Client: What is the target, and where does the binder sit?

Consultant: It is a DNA-binding protein, or possibly one domain of it. The binder, a nanobody, sits mainly against a helix near the target's C-terminus and the loop that follows. All structures here, and every gain, loss or lack of change, are computed estimates rather than measurements.

Client: These are the sequences, numbered sequentially along each chain rather than by an antibody scheme.

Target: MSEILTPKEVQKKYDWSYMTWYRKREECLVSPYKDAIVMESQRRCHVKAKRFEEFLEWKSQQIYNEQFGLV

Starting nanobody: EVQLVESGGGLVQTGDSLRLSCAASGSTSYRFFAAWFRQAPGKQRELVARVNIGGTAAYADFAKVRFTISRDTAKQTVYLQMSSLRPEDTAVYYCAVIVNEDLYWGQGTQVTVSS

This is the structural model for those sequences.
């Protein structure tokens, strides 16, 4: 069972500006987790909350590997 | 938005122990990755220890025996326990965390180890 969020609800959940949300949305849409974003029309979407959280963790793991790498 | 506050640094003697803390504030219900870095004057910043989102830790070679990274997810706090401190451990120690794709840095806490 997954909660469905609007873009404004996502922004409130993560304390993001519109621009931050838009950038993260665009990154998600070109990722293996693109199904987290369901387009209802050209301007409207809804977000599968659990799947989007998985995207954020997946991307965060990549940053961890890149920025916190051991030599 | 996450803000990190490091504490626990100070002046200690060779052989002493010290625990650094890094407390996250703001929206606090996050799963996070964390690390401690250090930077001595005139040197490049270097990784000391890291912990992934599942809690698995790893260490730089110089830290493997003497330092332990840990975290308390309920308190949103990351620790670095340092033991058997040596003058070459003198540096500013920085915590870093990754939350929801964003990387945050603390302001740094000075550790000075005298002979």
């Amino acid at each position: 069972m997954s909660e469905i969020l609007t873009p404004k609800e996502v922004q409130k959940k993560y304390d993001w500006s519109y621009m931050t949300w838009y950038r993260k949305r665009e990154e998600c849409l070109v990722s293996p987790y693109k199904d987290a974003i369901v387009m209802e029309s050209q301007r409207r979407c809804h977000v599968k909350a659990k799947r989007f959280e998985e995207f954020l963790e997946w991307k965060s793991q990549q940053i961890y590997n890149e920025q916190f790498g051991l030599v | 938005e996450v803000q990190l506050v490091e504490s626990g640094g100070g002046l200690v003697q060779t052989g002493d122990s010290l625990r650094l803390s890094c407390a996250a504030s703001g929206s606090t219900s996050y799963r996070f990755f964390a690390a401690w870095f250090r930077q001595a004057p005139g040197k490049q910043r270097e990784l000391v220890a890291r912990v992934n989102i599942g809690g698995t830790a790893a260490y730089a070679d110089f830290a493997k025996v003497r330092f332990t990274i840990s975290r308390d997810t309920a308190k949103q706090t990351v620790y670095l326990q340092m033991s058997s401190l040596r003058p070459e451990d003198t540096a500013v120690y920085y915590c870093a965390v990754i939350v929801n794709e964003d990387l945050y840095w603390g302001q740094g806490t000075q550790v000075t180890v005298s002979s």

Each design makes replacements in the parent sequence, the best nanobody so far. What does Y30L do? Y30, in CDR1, has no stable contact with the target.

Consultant: It is expected to reduce affinity sharply. Leucine makes no lasting contact either, so the contacts leave the loss unexplained. The tyrosine may support the loop's shape.

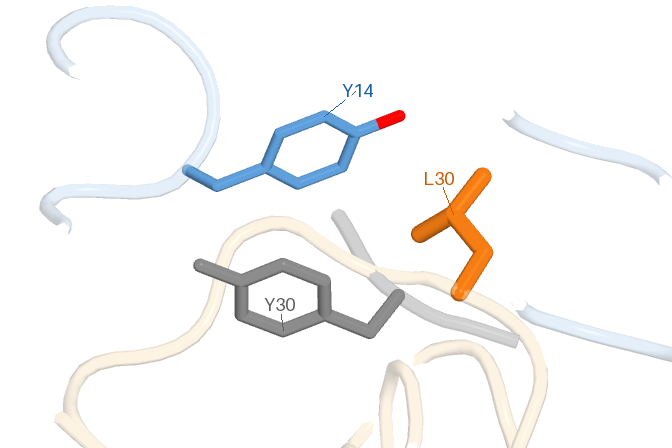
Y30L near target Y14, with the old side chain gray, the new one orange and target residues blue. Dashes in these pictures mark polar contacts in a single prediction; the discussion ignores those that don't recur across predictions.

Client: What about R31Y? This CDR1 arginine rests against target E57 and forms a salt bridge with it.

Consultant: A large reduction in affinity is expected, and the nanobody cannot be placed reliably on the target. Tyrosine has no positive charge to pair with the glutamate, which probably contributes.

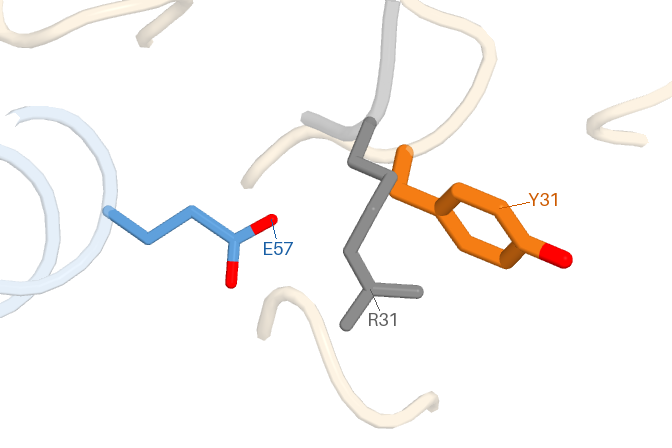
R31Y laid onto the earlier design's pose, beside target E57.

Client: And N52Y+N100M? N52 in CDR2 touches target Y64, with a backbone hydrogen bond, while N100 in CDR3 lies against target Y14 and L56.

Consultant: Together they are expected to reduce affinity greatly. No dependable binding arrangement emerges. A tyrosine ring could crowd target Y64, but the effects of the two replacements cannot be separated.

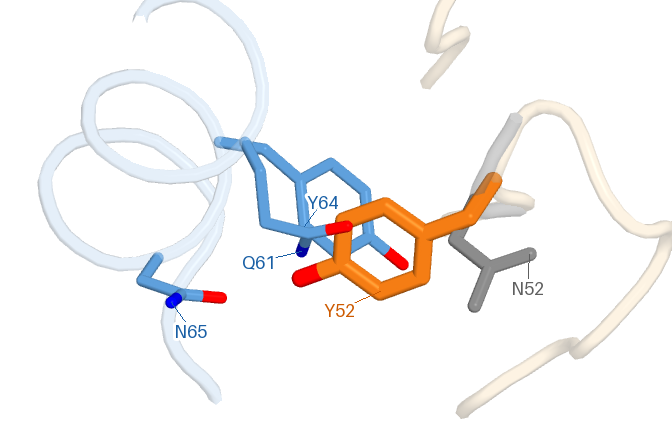
N52Y laid onto the earlier design's pose, with target Q61, Y64 and N65.

Client: How does R31Y+F33N fare? R31 pairs with target E57, and F33, also in CDR1, covers target S60, Q61 and Y64.

Consultant: Expected affinity falls steeply, and the model settles on no trustworthy position. Asparagine offers less nonpolar surface than phenylalanine, but R31Y alone already gives a large loss, so this says little about F33.

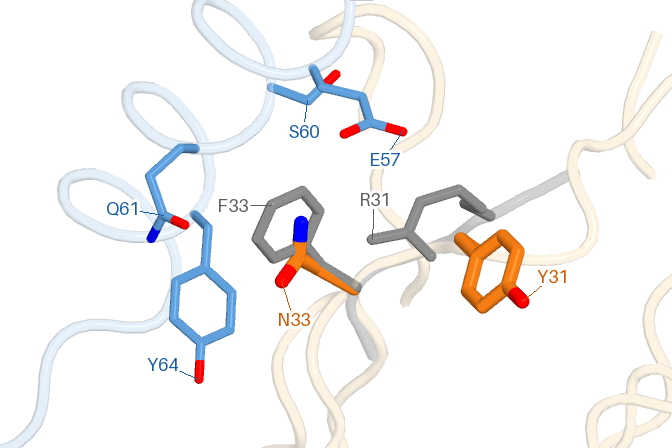
R31Y+F33N laid onto the earlier design's pose, with target E57, S60, Q61 and Y64.

Client: Consider E101Q in CDR3. E101 forms a salt bridge with target K24 but sits near the similarly charged E27. It also touches target K59 and I63 and has a backbone hydrogen bond with S60.

Consultant: This is expected to reduce affinity. Glutamine keeps the backbone bond and lies against target F55, L56 and K59. For a side chain of this size, losing the salt bridge apparently costs more than relieving the repulsion gains.

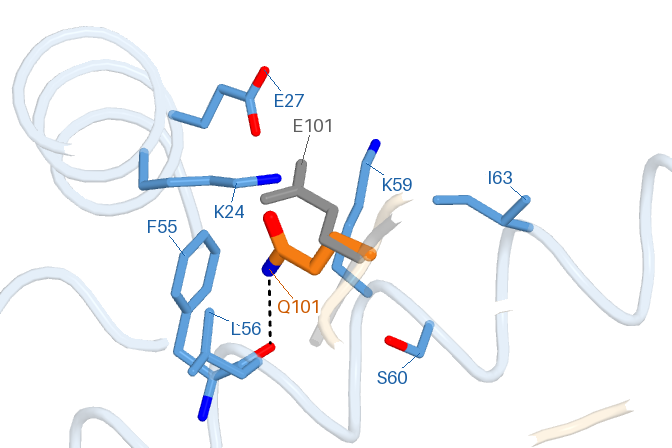
E101Q among target K24, E27, F55, L56, K59 and S60.

Client: What happens with N52D+N100Y? The asparagines contact target Y64, and target Y14 and L56, respectively.

Consultant: The pair is expected to enhance affinity, so it becomes the parent sequence. D52 keeps the asparagine's contacts. Y100 still meets target Y14 and L56, and also reaches target E53, packing against it and forming a hydrogen bond. The larger ring plausibly covers this patch better, though neither replacement can be credited alone.

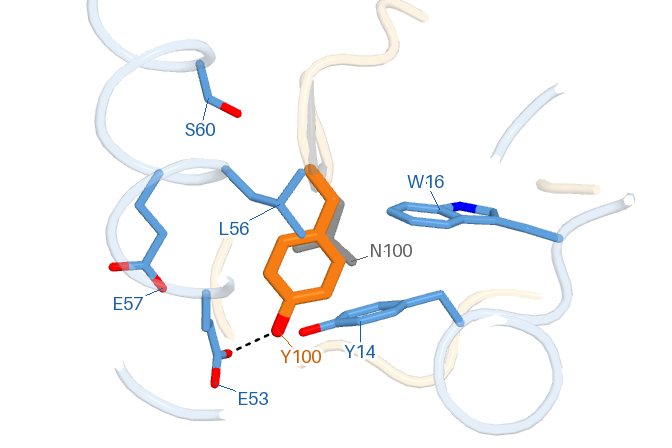
N100Y with target Y14, W16, E53 and L56.

Client: Take R31K+L103V. R31 has its salt bridge to target E57, and L103 in CDR3 leans on target Q67 and F68.

Consultant: Affinity is expected to stay about the same, and the parent sequence is retained. Lysine only grazes target E57, while valine keeps F68 but loses Q67. The thinner contacts don't explain the tie, although preserving a positive charge near E57 may help.

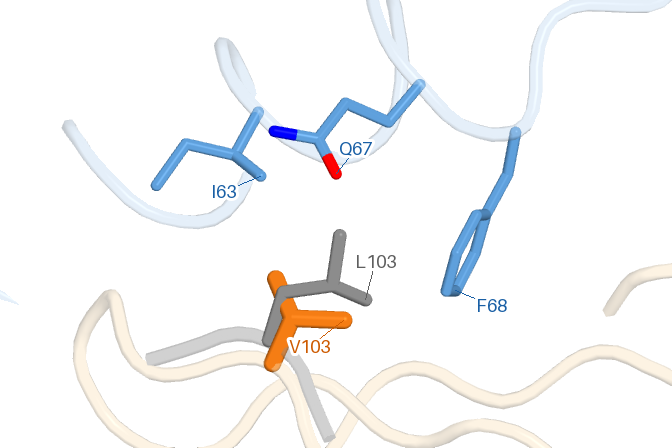
L103V beside target I63, Q67 and F68.

Client: What about R50S in CDR2? R50 stretches across target Y64, F68 and L70, hydrogen bonding to Y64 and the backbone of F68.

Consultant: Here a reduction in affinity is expected. Serine still touches and hydrogen bonds to target Y64 but no longer reaches F68 or L70, and the nanobody's D52 loses its backbone bond to Y64. Arginine's length probably matters, letting it span the helix and the following loop.

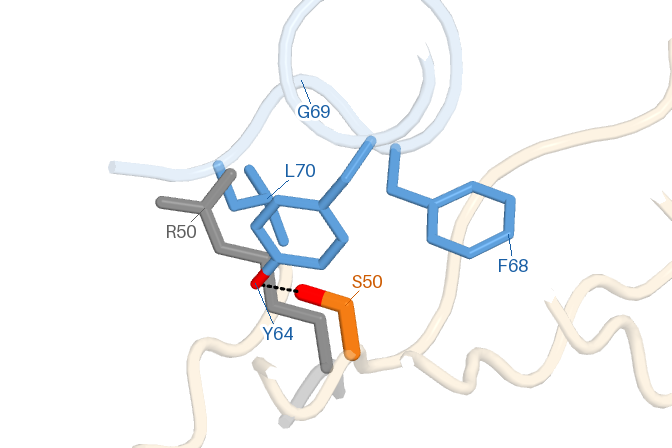
R50S with target Y64, F68, G69 and L70.

Client: And F33G+Y100F? F33 lies over target S60, Q61 and Y64. Y100 contacts target Y14, E53 and L56, with a hydrogen bond to E53.

Consultant: That design is expected to reduce affinity substantially. Its placement on the target is uncertain. Glycine removes a whole ring from the interface and phenylalanine removes a hydroxyl. The ring seems the bigger sacrifice, but neither is isolated.

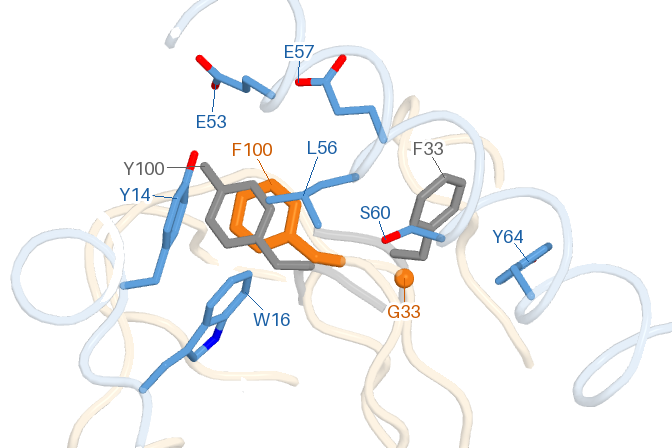
F33G+Y100F with target Y14, E53, L56, S60 and Y64.

Client: How about Y59F+I98V? The nanobody's Y59, in CDR2, just brushes target L70. I98, in CDR3, nestles among target S60, I63, Y64 and F68.

Consultant: Expected affinity is reduced. F59 has no persistent contact, and V98 loses target Y64 while keeping the rest, although Y100 gains a backbone hydrogen bond with target S60. The smaller valine may underfill this largely hydrophobic spot, but Y59F could also contribute.

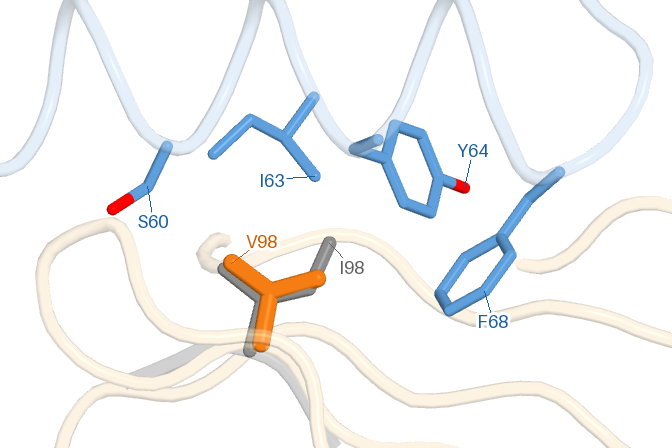
I98V among target S60, I63, Y64 and F68.

Client: What does R31I do, in place of the arginine paired with target E57?

Consultant: It is expected to reduce affinity. Isoleucine makes no sustained target contact, and R50 slips off target L70. Elsewhere, S27 gains a hydrogen bond to target D15, F32 meets target E57, and E101 packs against target K24. These seem not to compensate for the missing charge, consistent with the tyrosine and lysine designs.

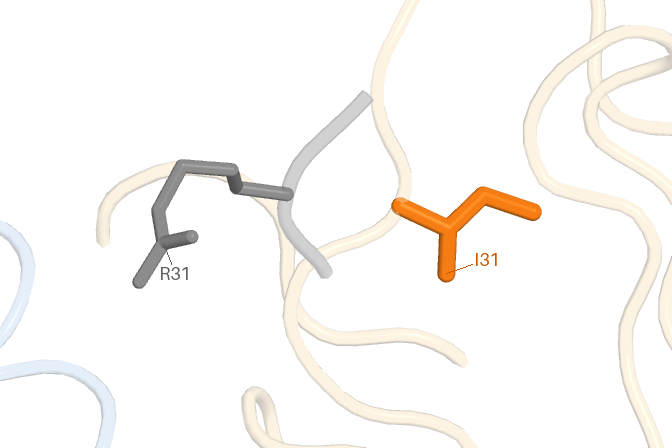
R31I with the old binder laid onto the new pose and no target residue close enough to draw.

Client: Consider F33G+I98W. Both original residues touch target S60 and Y64, with F33 also on Q61 and I98 on I63 and F68.

Consultant: The expected outcome is a major reduction in affinity, with no credible bound arrangement. Tryptophan may be too bulky here, or the missing phenylalanine may be enough to explain it. Both designs containing F33G suffer badly, but each has another replacement.

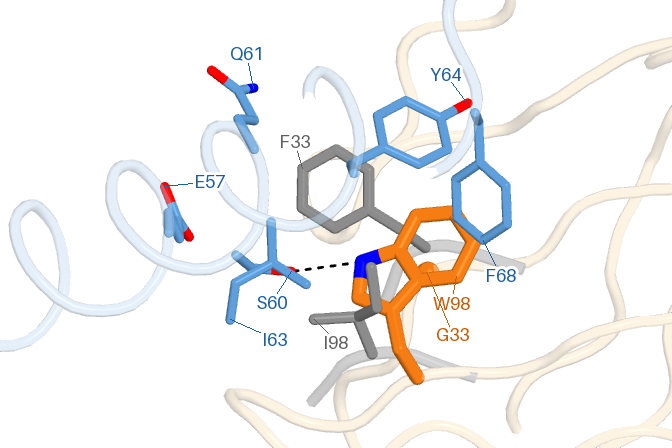
F33G+I98W with target S60, Q61, I63, Y64 and F68.

Client: And D52G? D52 rests on target Y64 and has a backbone hydrogen bond with it.

Consultant: Glycine is expected to reduce affinity. The backbone bond survives, but the packing on target Y64 goes, and L103 loses target Q67. A small side chain probably helps both by touching the ring and by making CDR2 less flexible.

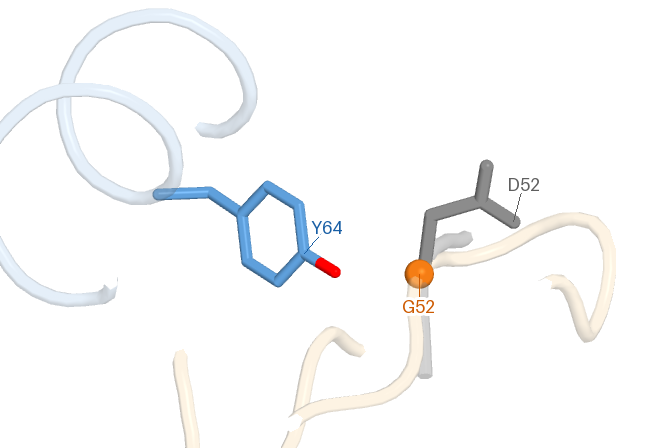
D52G beside target Y64.

Client: What about E101G? The glutamate bridges to target K24 near E27, touches K59 and I63, and has a backbone bond with S60.

Consultant: This replacement is expected to enhance affinity and joins the parent sequence. G101 makes backbone hydrogen bonds with target K24 and S60. D102 gains a salt bridge with target R23, L103 reaches target I63, and S27 bonds to the backbone of target Y14. In exchange, Y100 lets go of target E53, and D52 loses its backbone bond to target Y64. Glutamine removes only the charge, whereas glycine also removes the bulk, which likely lets CDR3 settle more favorably.

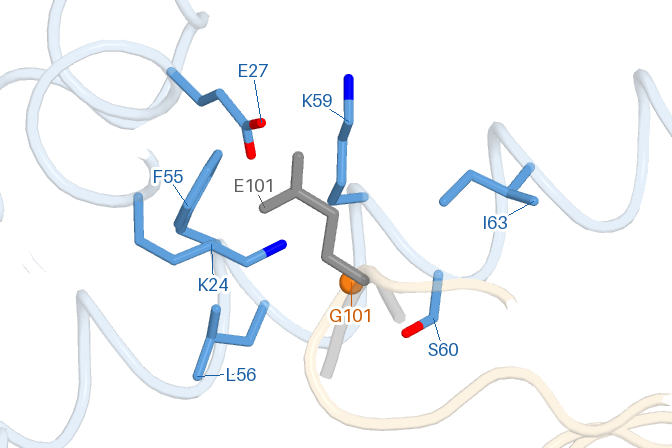
E101G among target K24, E27, K59, S60 and I63.

Client: How does S27N fare? S27, in CDR1, hydrogen bonds to the backbone at target Y14 and D15.

Consultant: Little change in affinity is expected, so serine stays. Asparagine keeps the bond to target Y14, loses the one to D15 and packs against both residues. The trade appears roughly even.

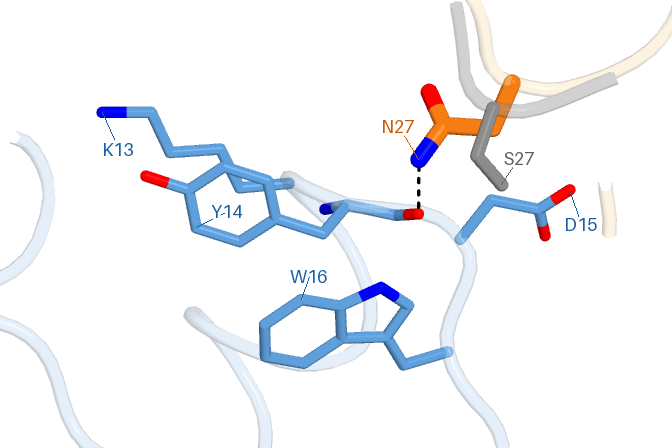
S27N with target K13, Y14, D15 and W16.

Client: Take G101K. The glycine makes backbone hydrogen bonds with target K24 and S60.

Consultant: Lysine is expected to reduce affinity markedly. It keeps the S60 bond, forms a salt bridge with target E27 and touches K59, but presses against the positive K24. The contacts that S27, D102 and L103 gain with glycine all vanish. Bulk and repulsion probably outweigh the new charge pair.

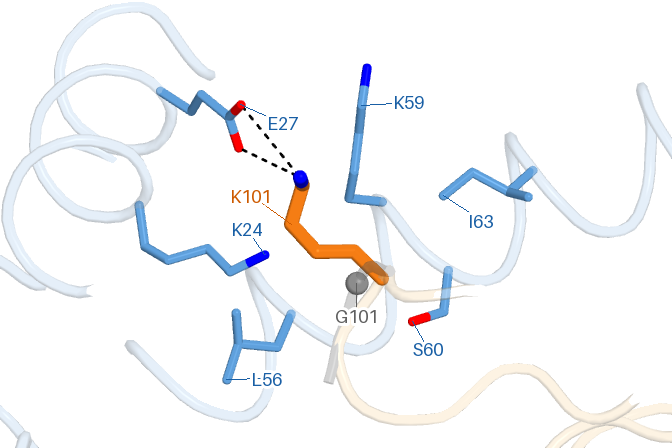
G101K with target K24, E27, K59 and S60.

Client: And I53L+G101E? The nanobody's I53, in CDR2, lies against target E57, and G101 has its backbone bonds to target K24 and S60.

Consultant: A large reduction in affinity is expected. L53 still touches target E57. E101 restores its salt bridge with target K24 and its closeness to E27. Hydrogen bonds reappear from E1, D52 and Y100 to target D15, Y64 and E53, respectively, but the gains at S27, D102 and L103 are lost. Undoing E101G likely explains part of the drop, and leucine's share is unknown.

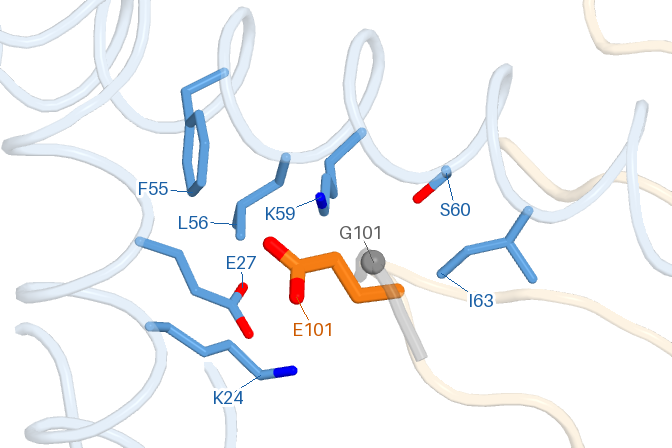
G101E among target K24, E27, L56, K59, S60 and I63.

Client: Which design is best overall?

Consultant: The one carrying N52D+N100Y+E101G. It is expected to enhance affinity greatly over the starting nanobody, and its interface is predicted with confidence.

Final nanobody: EVQLVESGGGLVQTGDSLRLSCAASGSTSYRFFAAWFRQAPGKQRELVARVDIGGTAAYADFAKVRFTISRDTAKQTVYLQMSSLRPEDTAVYYCAVIVYGDLYWGQGTQVTVSS

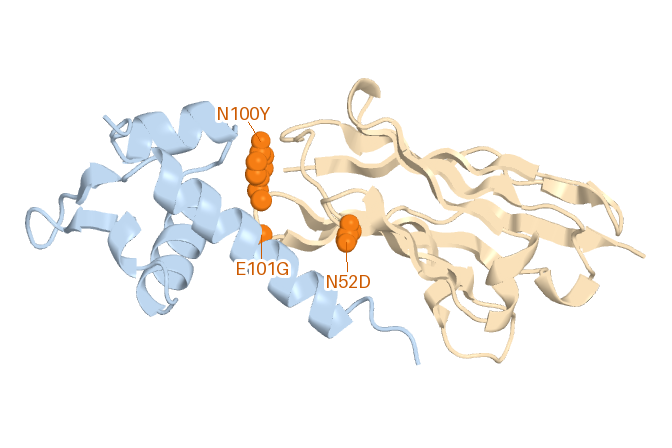
The final complex, with the target pale blue, the binder pale orange and side chains that differ from the start as orange spheres.

Client: So what does this target want from a binder?

Consultant: The predictions favor close coverage of target I63, Y64, F68 and L70. The nanobody supplies it through aromatic F33, branched I98 and the long R50, supported by A35, F37, L47, A96 and L103. Evidence for F33 and I98 comes only from paired replacements.

Around that core, they favor a positive residue at nanobody position 31 near target E57, a small side chain such as aspartate at 52 against target Y64, and, alongside that aspartate, tyrosine at 100 over target Y14 and L56. Glycine is preferred at 101, where it bonds through the backbone while neighboring D102 pairs with target R23 and K24. Serine and asparagine serve about equally at 27.

They argue against long side chains at 101, especially lysine, as well as uncharged replacements at 31, shortening R50, and glycine at 52. They also favor keeping Y30, even though it has no stable target contact.